Minibinder design against a Pseudomonadota activator of HSP90 ATPase

The starting design was an 88-residue helical minibinder, modelled against an activator of HSP90 ATPase from Pseudomonadota, or possibly a single domain of that protein. All structures here were computed, and each outcome reflects a prediction about the interface, not a measured affinity.

Target: MTDILHLLKIDSPREAVYRAIATAAGVRRWLTRDADLDARIGGGGEIRFADGKRITRIRIEALEPAARVVWKVLSAPMPTWPDTEIAFELGADGAGTMLRFAHRGFDEADDLFAMSATAWACFLISLKQHLETGEGTPHPDDALSRAAGPRRGFDRSTTRMNHETVHG

Starting design: SEEEQLRKLMKPLRAAFIRLLNKLEKKVKKFGGNEKIEQKIKELKEKLSDPNDGSNFNELLNIYFDIYYEAMGFVKKKAAASGTSPDD

Predicted starting complex, target first:
Amino acid sequence: MTDILHLLKIDSPREAVYRAIATAAGVRRWLTRDADLDARIGGGGEIRFADGKRITRIRIEALEPAARVVWKVLSAPMPTWPDTEIAFELGADGAGTMLRFAHRGFDEADDLFAMSATAWACFLISLKQHLETGEGTPHPDDALSRAAGPRRGFDRSTTRMNHETVHG
Amino acid sequence: SEEEQLRKLMKPLRAAFIRLLNKLEKKVKKFGGNEKIEQKIKELKEKLSDPNDGSNFNELLNIYFDIYYEAMGFVKKKAAASGTSPDD
Repeated sequence: MTDILHLLKIDSPREAVYRAIATAAGVRRWLTRDADLDARIGGGGEIRFADGKRITRIRIEALEPAARVVWKVLSAPMPTWPDTEIAFELGADGAGTMLRFAHRGFDEADDLFAMSATAWACFLISLKQHLETGEGTPHPDDALSRAAGPRRGFDRSTTRMNHETVHG
Repeated sequence: SEEEQLRKLMKPLRAAFIRLLNKLEKKVKKFGGNEKIEQKIKELKEKLSDPNDGSNFNELLNIYFDIYYEAMGFVKKKAAASGTSPDD
């Protein structure tokens, strides 16, 4: 058994971090815009990617206000995820939060494990950004959904007006 | 730049996909081979190696999962016909 572990300081109170993880409205701000979560112990959730084509289904195993949230993975497109647990443990760090993240119960640390670890790091930074600035990068705006190939520099058939304001 | 950092992030992910496809190809061949599936694996490996390919992680993951589940469907069918485990 091998676990993904991350440690992250968030300059926000534990209560706010807890709400971002424990509710559907919260999860939609940092993980994916397309999520549902029945926020009770034993409640189900669906975390959806790729316009609903890739669905991870969870059961909530723990909801300890300002302290702990645990999701059990029931099914997922990632074949290594079923029966694993995703745990968020919140400790005080002054007025802020020390988040201890674990995704537990992988059979081995293979390439799918490494990909999962990278993806979690990206989304945990999104959580931090949401809580500290008000703006996260939930799917489909996450770093792993952005194109990395050649960028088109301009389109000569398109003209912008000279008095157009700066982007908001 | 953000674009350069995204490319740096994607390079090891593309290499990991290639390793996953190599393992999947070996399993397909172990259970008798399948020309259609092996061609799809070859095509995705070529795409992953193309420095001009602009696909993001989630797009590549979708293609990989489509191939993975098709291949495992083939492997499971072959394993059932021979009375063996698809994990063998």

The binder sat on the target through its first and third helices. On helix 1, E2 formed a salt bridge with target R146, while L6 and L9 lay against target A143, L144 and R146. Further along, L13, F17 and L20 gathered around target M115, and R19 paired with target D111. Binder N56, F57 and N58 hydrogen-bonded to target L144 and S145. On helix 3, N62 hydrogen-bonded to target R54, and F65, Y68 and Y69 met the target's P77–M78–P79 loop.

Each step made substitutions in the working design, the best one up to that point, and was compared with it.

Step 1. L6A, A16L and F17I together were predicted to destabilize the complex severely. On helix 1, L6 had rested against target A143 and R146, A16 against D111, and F17 against M115. The variant could not be placed reliably, so its contacts were unknown. Trimming two hydrophobic side chains while enlarging a small one may have spoiled the helix's fit.

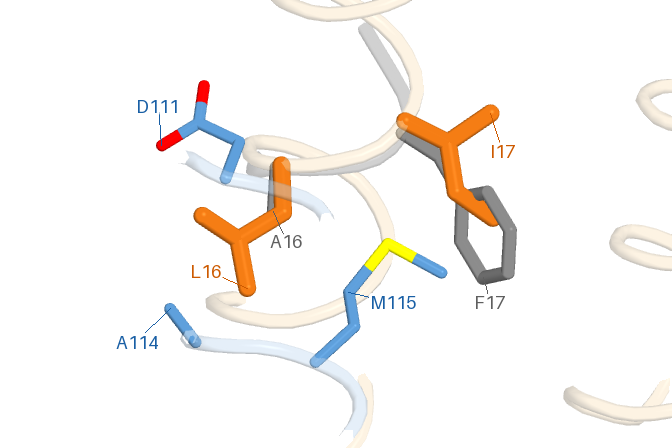
A16L and F17I near target D111, A114 and M115, with old side chains in gray, new ones in orange and target residues in blue. The close-ups each come from a single predicted structure, whose polar contacts are dashed; the text goes by what most predictions agree on, which may be fewer bonds.

Step 2. Y64L, F65M and D66N, all on helix 3, were predicted to destabilize the complex greatly. F65 had lain against target R54, P77 and M78, whereas Y64 only grazed target L112 and D66 made no regular contact. Two neighboring aromatic rings were removed at once, but without a dependable model of the variant, the loss could not be traced to any one substitution.

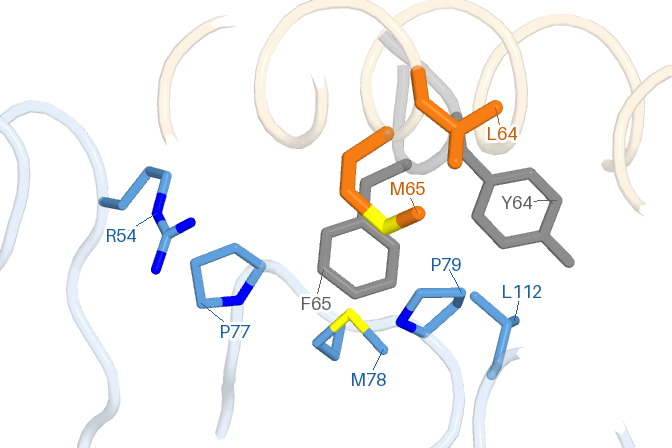
F65M and Y64L with target R54, P77, M78, P79 and L112.

Step 3. N62D left the predicted stability essentially unchanged and was not kept. On helix 3, the asparagine's hydrogen bond to target R54 became a salt bridge. Aspartate complements arginine, but a charged pair also costs more to strip of water, which may have offset the attraction.

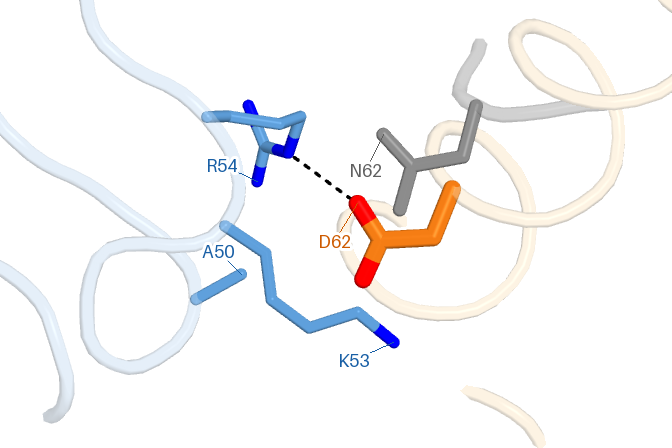
N62D beside target A50, K53 and R54.

Step 4. F65L was predicted to stabilize the complex, and the variant became the working design. The phenylalanine had spanned target R54, P77 and M78, while the leucine touched only P77. Binder L61 now reached target M78, and binder R7 reached target P150. The smaller side chain probably let helix 3 settle more comfortably against the loop while keeping the contact nonpolar.

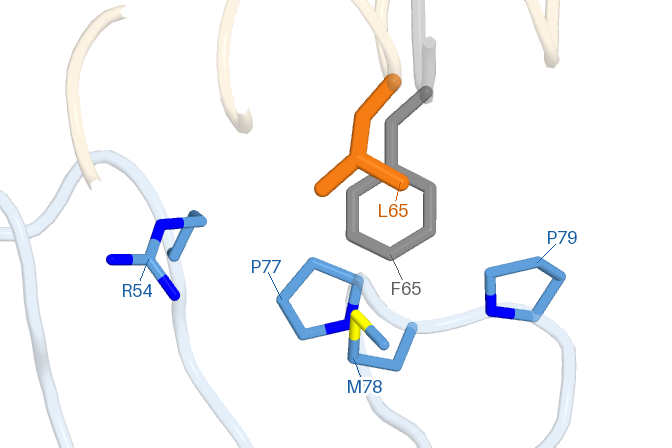
F65L with target R54, P77, M78 and P79.

Step 5. A large destabilization was predicted for R19A, L20Y and L61F. R19 had paired with target D111, L20 had nestled among target D111, L112 and M115, and L61 had lain against target R54 and M78. No trustworthy placement emerged for the variant. Alanine cannot form the salt bridge, and the two rings may have crowded sites that had held leucine, but these effects were not separated.

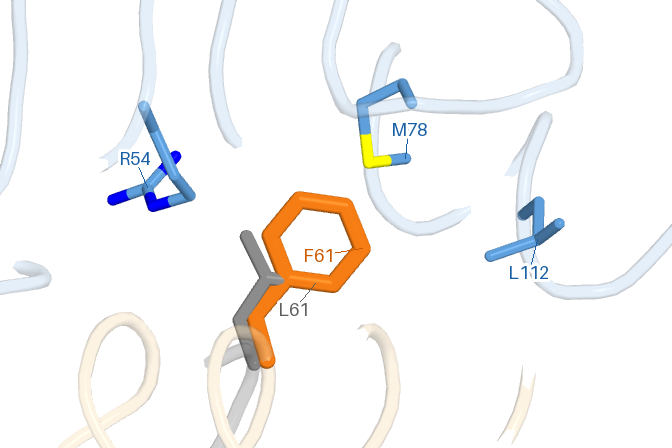
L61F near target R54, M78 and L112, with the variant overlaid on the earlier design's pose.

Step 6. N62D, now alongside L65, again made no clear difference to predicted stability. The hydrogen bond to target R54 became a salt bridge as before, and binder R7 lost touch with target P150. Either side chain seemed an adequate partner for R54, and the working design kept N62.

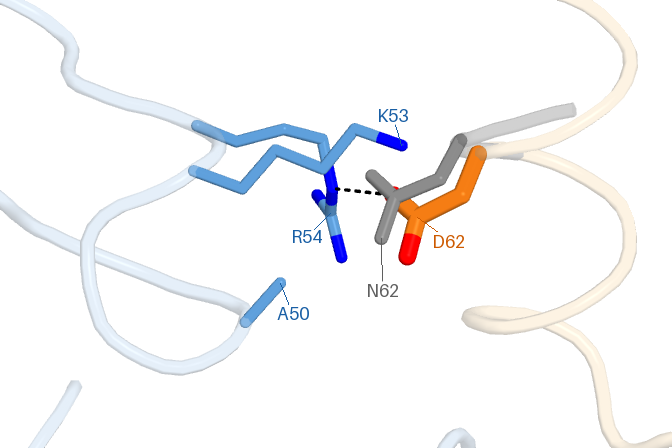
N62D with target A50, K53 and R54.

Step 7. The combination of A16W, S55Y and Y68L was predicted to destabilize the complex sharply. W16 reached target A114, M115 and T118 in place of the alanine's contact with D111. In the binder's loop, S55 had shared a backbone hydrogen bond with target G149, but Y55 only brushed target A147. L68 kept the tyrosine's contact with target P79. The tryptophan's wider reach evidently did not rescue the set, and its bulk or the lost hydrogen bond may have contributed.

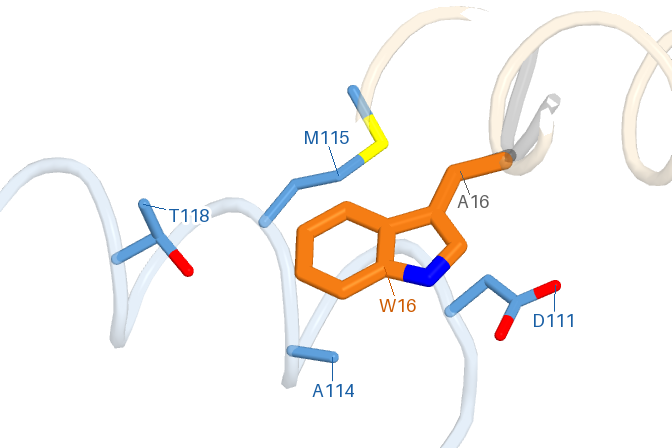
A16W among target D111, A114, M115 and T118.

Step 8. E2M, M10L and L61F were predicted to destabilize the complex. M2 gave up the salt bridge to target R146 and barely reached target Q129. L10 kept target A148 but lost A147, and F61 kept target M78 but lost R54. The binder moved, and its N58 lost a hydrogen bond to target R54 while gaining a backbone one to L144. Losing the charge pair and loosening the fit at either end were both plausible causes.

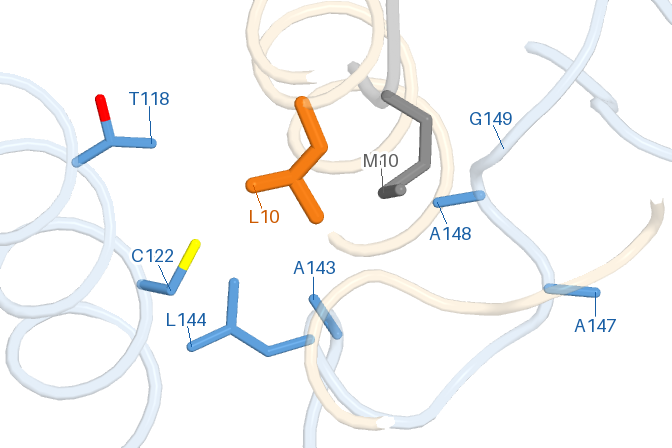
M10L near target A143, L144, A147 and A148.

Step 9. Predicted stability held steady with L6M, N58E and N62I, which were not adopted. M6 retained the leucine's contacts with target A143 and R146, though not A147. E58 traded hydrogen bonds to target R54 and S145 for a salt bridge with R54, a backbone hydrogen bond with L144 and contacts with A50 and H139. I62 leaned against target A50 and R54 instead of hydrogen-bonding. R54 thus still had a polar partner, which may explain why a hydrophobic residue was tolerated at 62.

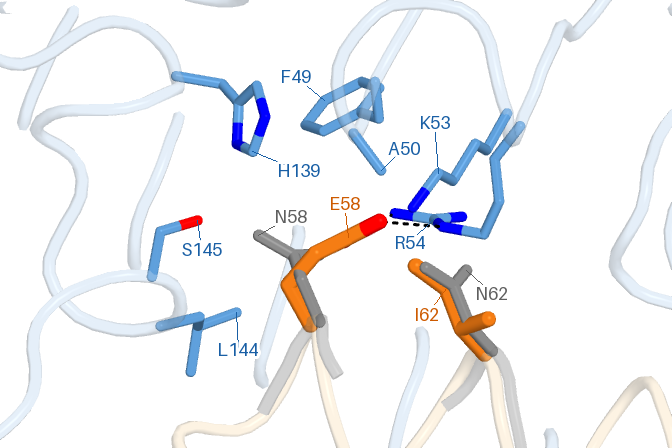
N58E and N62I with target A50, R54, H139, L144 and S145.

Step 10. E3D was predicted to be neutral and was left out. Near the start of helix 1, the glutamate had only skimmed target R156, and the shorter aspartate made no lasting contact. The charge was preserved, and there was little interaction to lose.

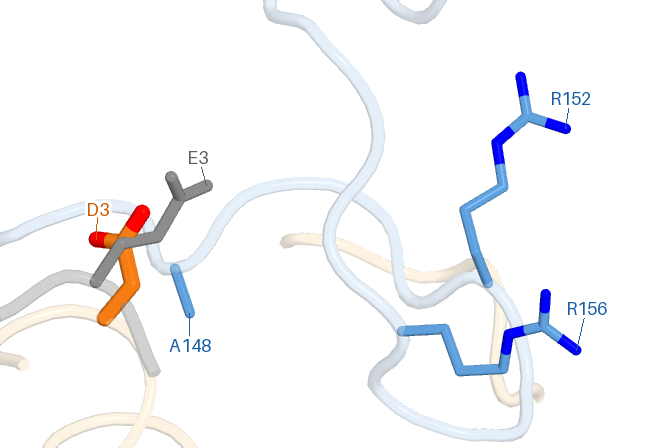
E3D with target A148, R152 and R156.

Step 11. Y69L on its own was predicted to destabilize the complex. The tyrosine on helix 3 had hydrogen-bonded to the backbone of target P77, whereas leucine, shorter and without a hydroxyl, made no consistent contact. Interactions around target R54 rearranged: binder D66 gained a salt bridge as N58 and L61 let go. The tyrosine's bond probably helped anchor this end of the helix.

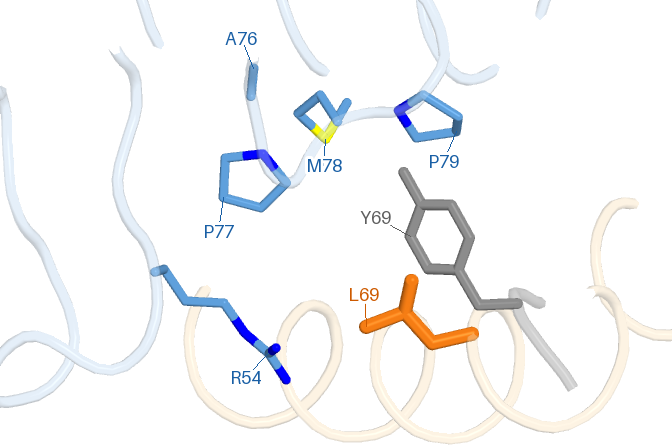
Y69L with target R54, A76, P77, M78 and P79.

Step 12. With R7M, R19W and N62D, the prediction was a strongly destabilized complex. M7 lost the arginine's contact with target P150 and only grazed G149. W19 lay against target D111 but could not form a salt bridge, and D62 paired with target K53 instead of R54. Since N62D alone had been neutral, suspicion fell on the two replaced arginines, particularly the one that had paired with D111.

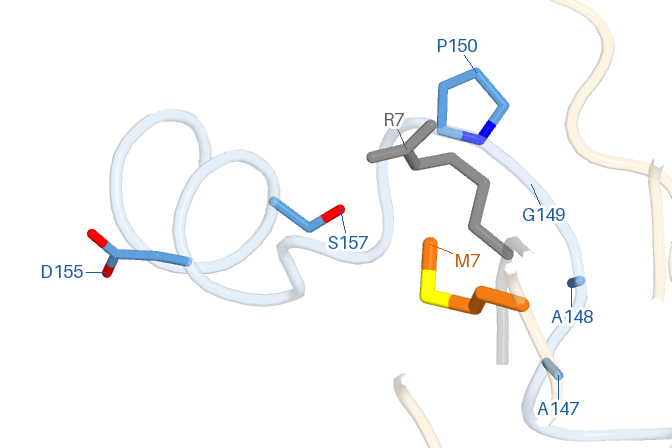
R7M near target A147, A148, G149 and P150.

Step 13. The single substitution L61V was predicted to destabilize the complex. Leucine had spanned target R54 and M78, but valine scarcely reached M78. The binder repositioned, and its R7 left target P150. Valine is shorter and less comfortable in a helix, so it probably filled this site poorly.

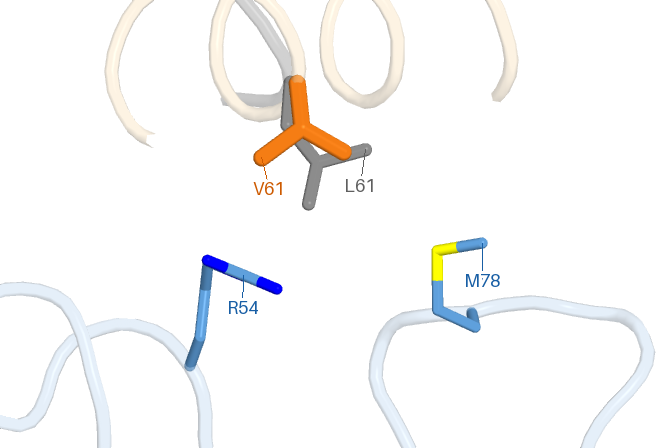
L61V with target R54 and M78.

Step 14. S1R, L6Y and D53Y were also predicted to destabilize the complex. Neither residue at position 1 engaged the target, and Y53 lost the aspartate's faint contacts with target G149, P150 and R151. L6 had fitted against target A143, R146 and A147, whereas Y6 met A148. The binder sat differently, and the salt bridge from its E2 to target R146 disappeared. The ring at position 6 may have displaced the start of helix 1.

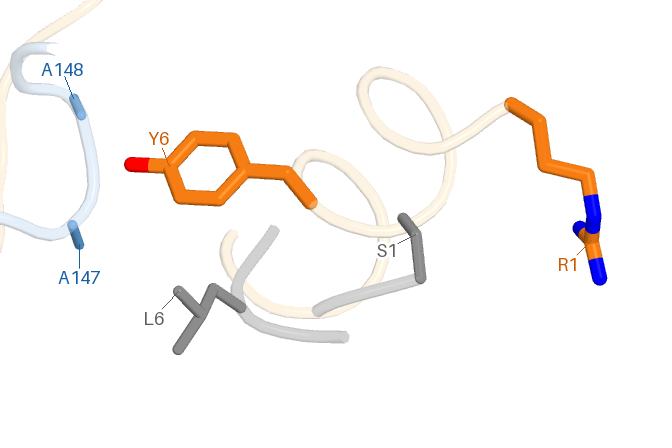
L6Y and S1R with target A147 and A148, the old binder overlaid on the new pose.

Step 15. Destabilization was predicted for E3D, L9F and N56K. D3 gained a salt bridge with target R152, but F9 lost the leucine's contact with target L144. K56 lacked the asparagine's hydrogen bond to the backbone of target S145 and only brushed nearby residues. Binder F57 also lost its backbone bond to target L144. E3D alone had been neutral, so the looser hold on L144 and S145 was the likelier cause.

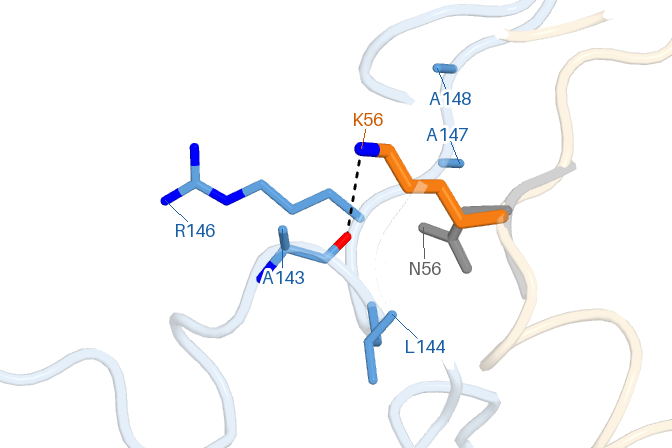
N56K near target L144, R146, A147 and A148, the old binder overlaid on the new pose.

Step 16. D50E had no appreciable effect on predicted stability and was not retained. This loop residue went from a marginal contact with target P150 to no persistent one. Binder N58 exchanged its hydrogen bond to target R54 for bonds to D142 and L144, while binder L6 and R7 lost contacts with target R146 and P150. These changes apparently balanced out.

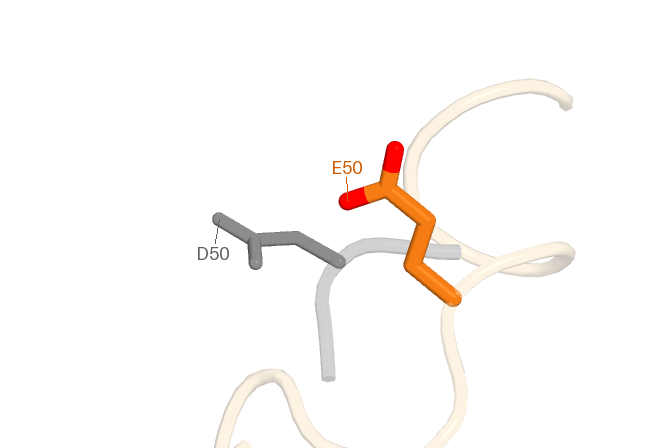
D50E, with no target residue close enough to be drawn.

Step 17. P12V, N62D and D66E were predicted to stabilize the complex and were carried into the working design. D62 formed a salt bridge with target R54, positions 12 and 66 had no regular target contact before or after, and binder F57 lost its backbone bond to target L144. The contacts did not explain the gain, as N62D alone had been neutral. Removing a proline may have steadied helix 1, and glutamate favors helices more than aspartate does, but neither substitution was tested alone.

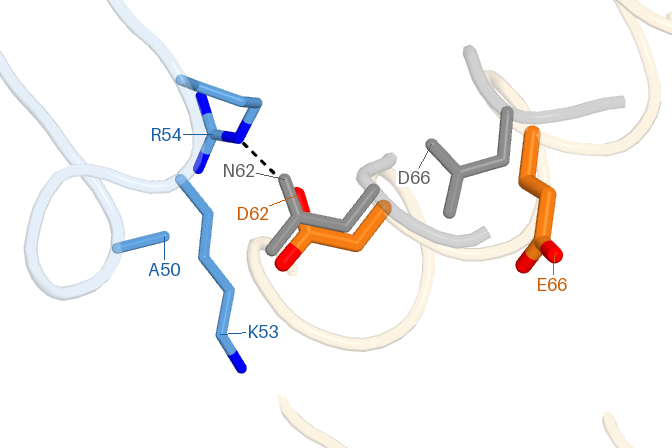
N62D and D66E with target A50, K53 and R54.

Step 18. R19H was predicted to destabilize the complex. The arginine's salt bridge with target D111 gave way to a glancing contact, and the binder changed position. Histidine is shorter and mostly uncharged at neutral pH, so the result suggested that D111 needed a long, positive partner, consistent with the sets containing R19A and R19W.

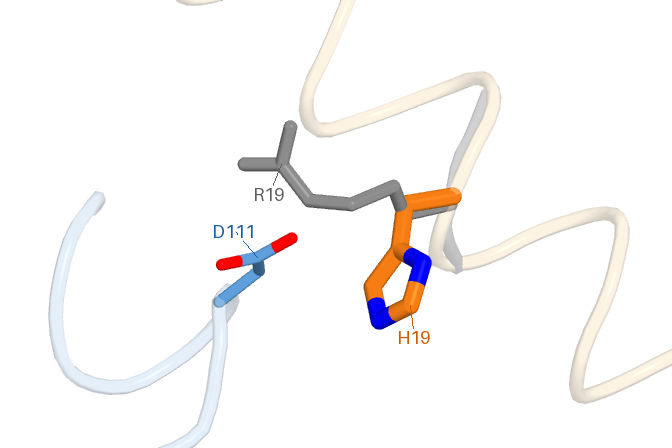
R19H beside target D111, the old binder overlaid on the new pose.

The best design overall came from step 17 and carried P12V, N62D, F65L and D66E. It was predicted to form a much more stable complex than the starting design, with a confidently modelled interface.

Final design: SEEEQLRKLMKVLRAAFIRLLNKLEKKVKKFGGNEKIEQKIKELKEKLSDPNDGSNFNELLDIYLEIYYEAMGFVKKKAAASGTSPDD

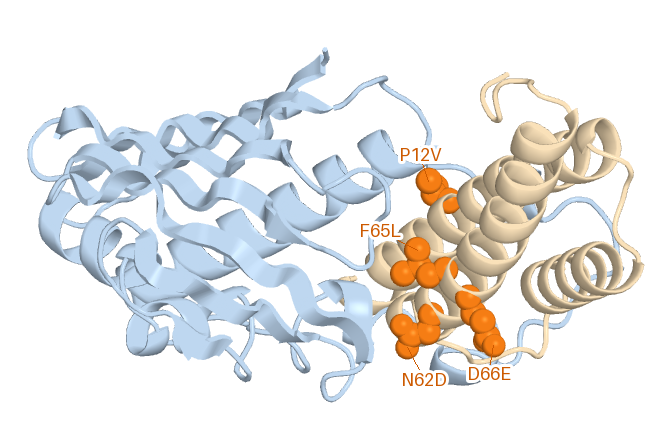
The final complex, with the target in pale blue, the binder in pale orange and side chains that differ from the start as orange spheres.

The predictions favored a binder with snug nonpolar contacts and a few well-placed polar anchors. Single substitutions gave the clearest evidence: arginine at binder position 19 for target D111, leucine at 61 for target R54 and M78, leucine over phenylalanine at 65 for target P77, and tyrosine at 69 for the P77 backbone. Target R54 accepted several arrangements of polar or acidic partners at binder positions 58 and 62, and a salt bridge there was no gain by itself.

Evidence from combined substitutions was less direct. It favored an acid at binder position 2 for target R146, leucine or methionine at 6, a small residue at 16, and the hydrophobic F17 and L20 against target M115. It also supported keeping binder S55 and N56, which hydrogen-bonded to the backbone of target G149 and S145. The predictions argued against removing the charge at 19, shortening the side chains at 61 or 69, or introducing aromatic rings at 6, 9, 16, 20 or 61, although those rings were only ever tested alongside other substitutions.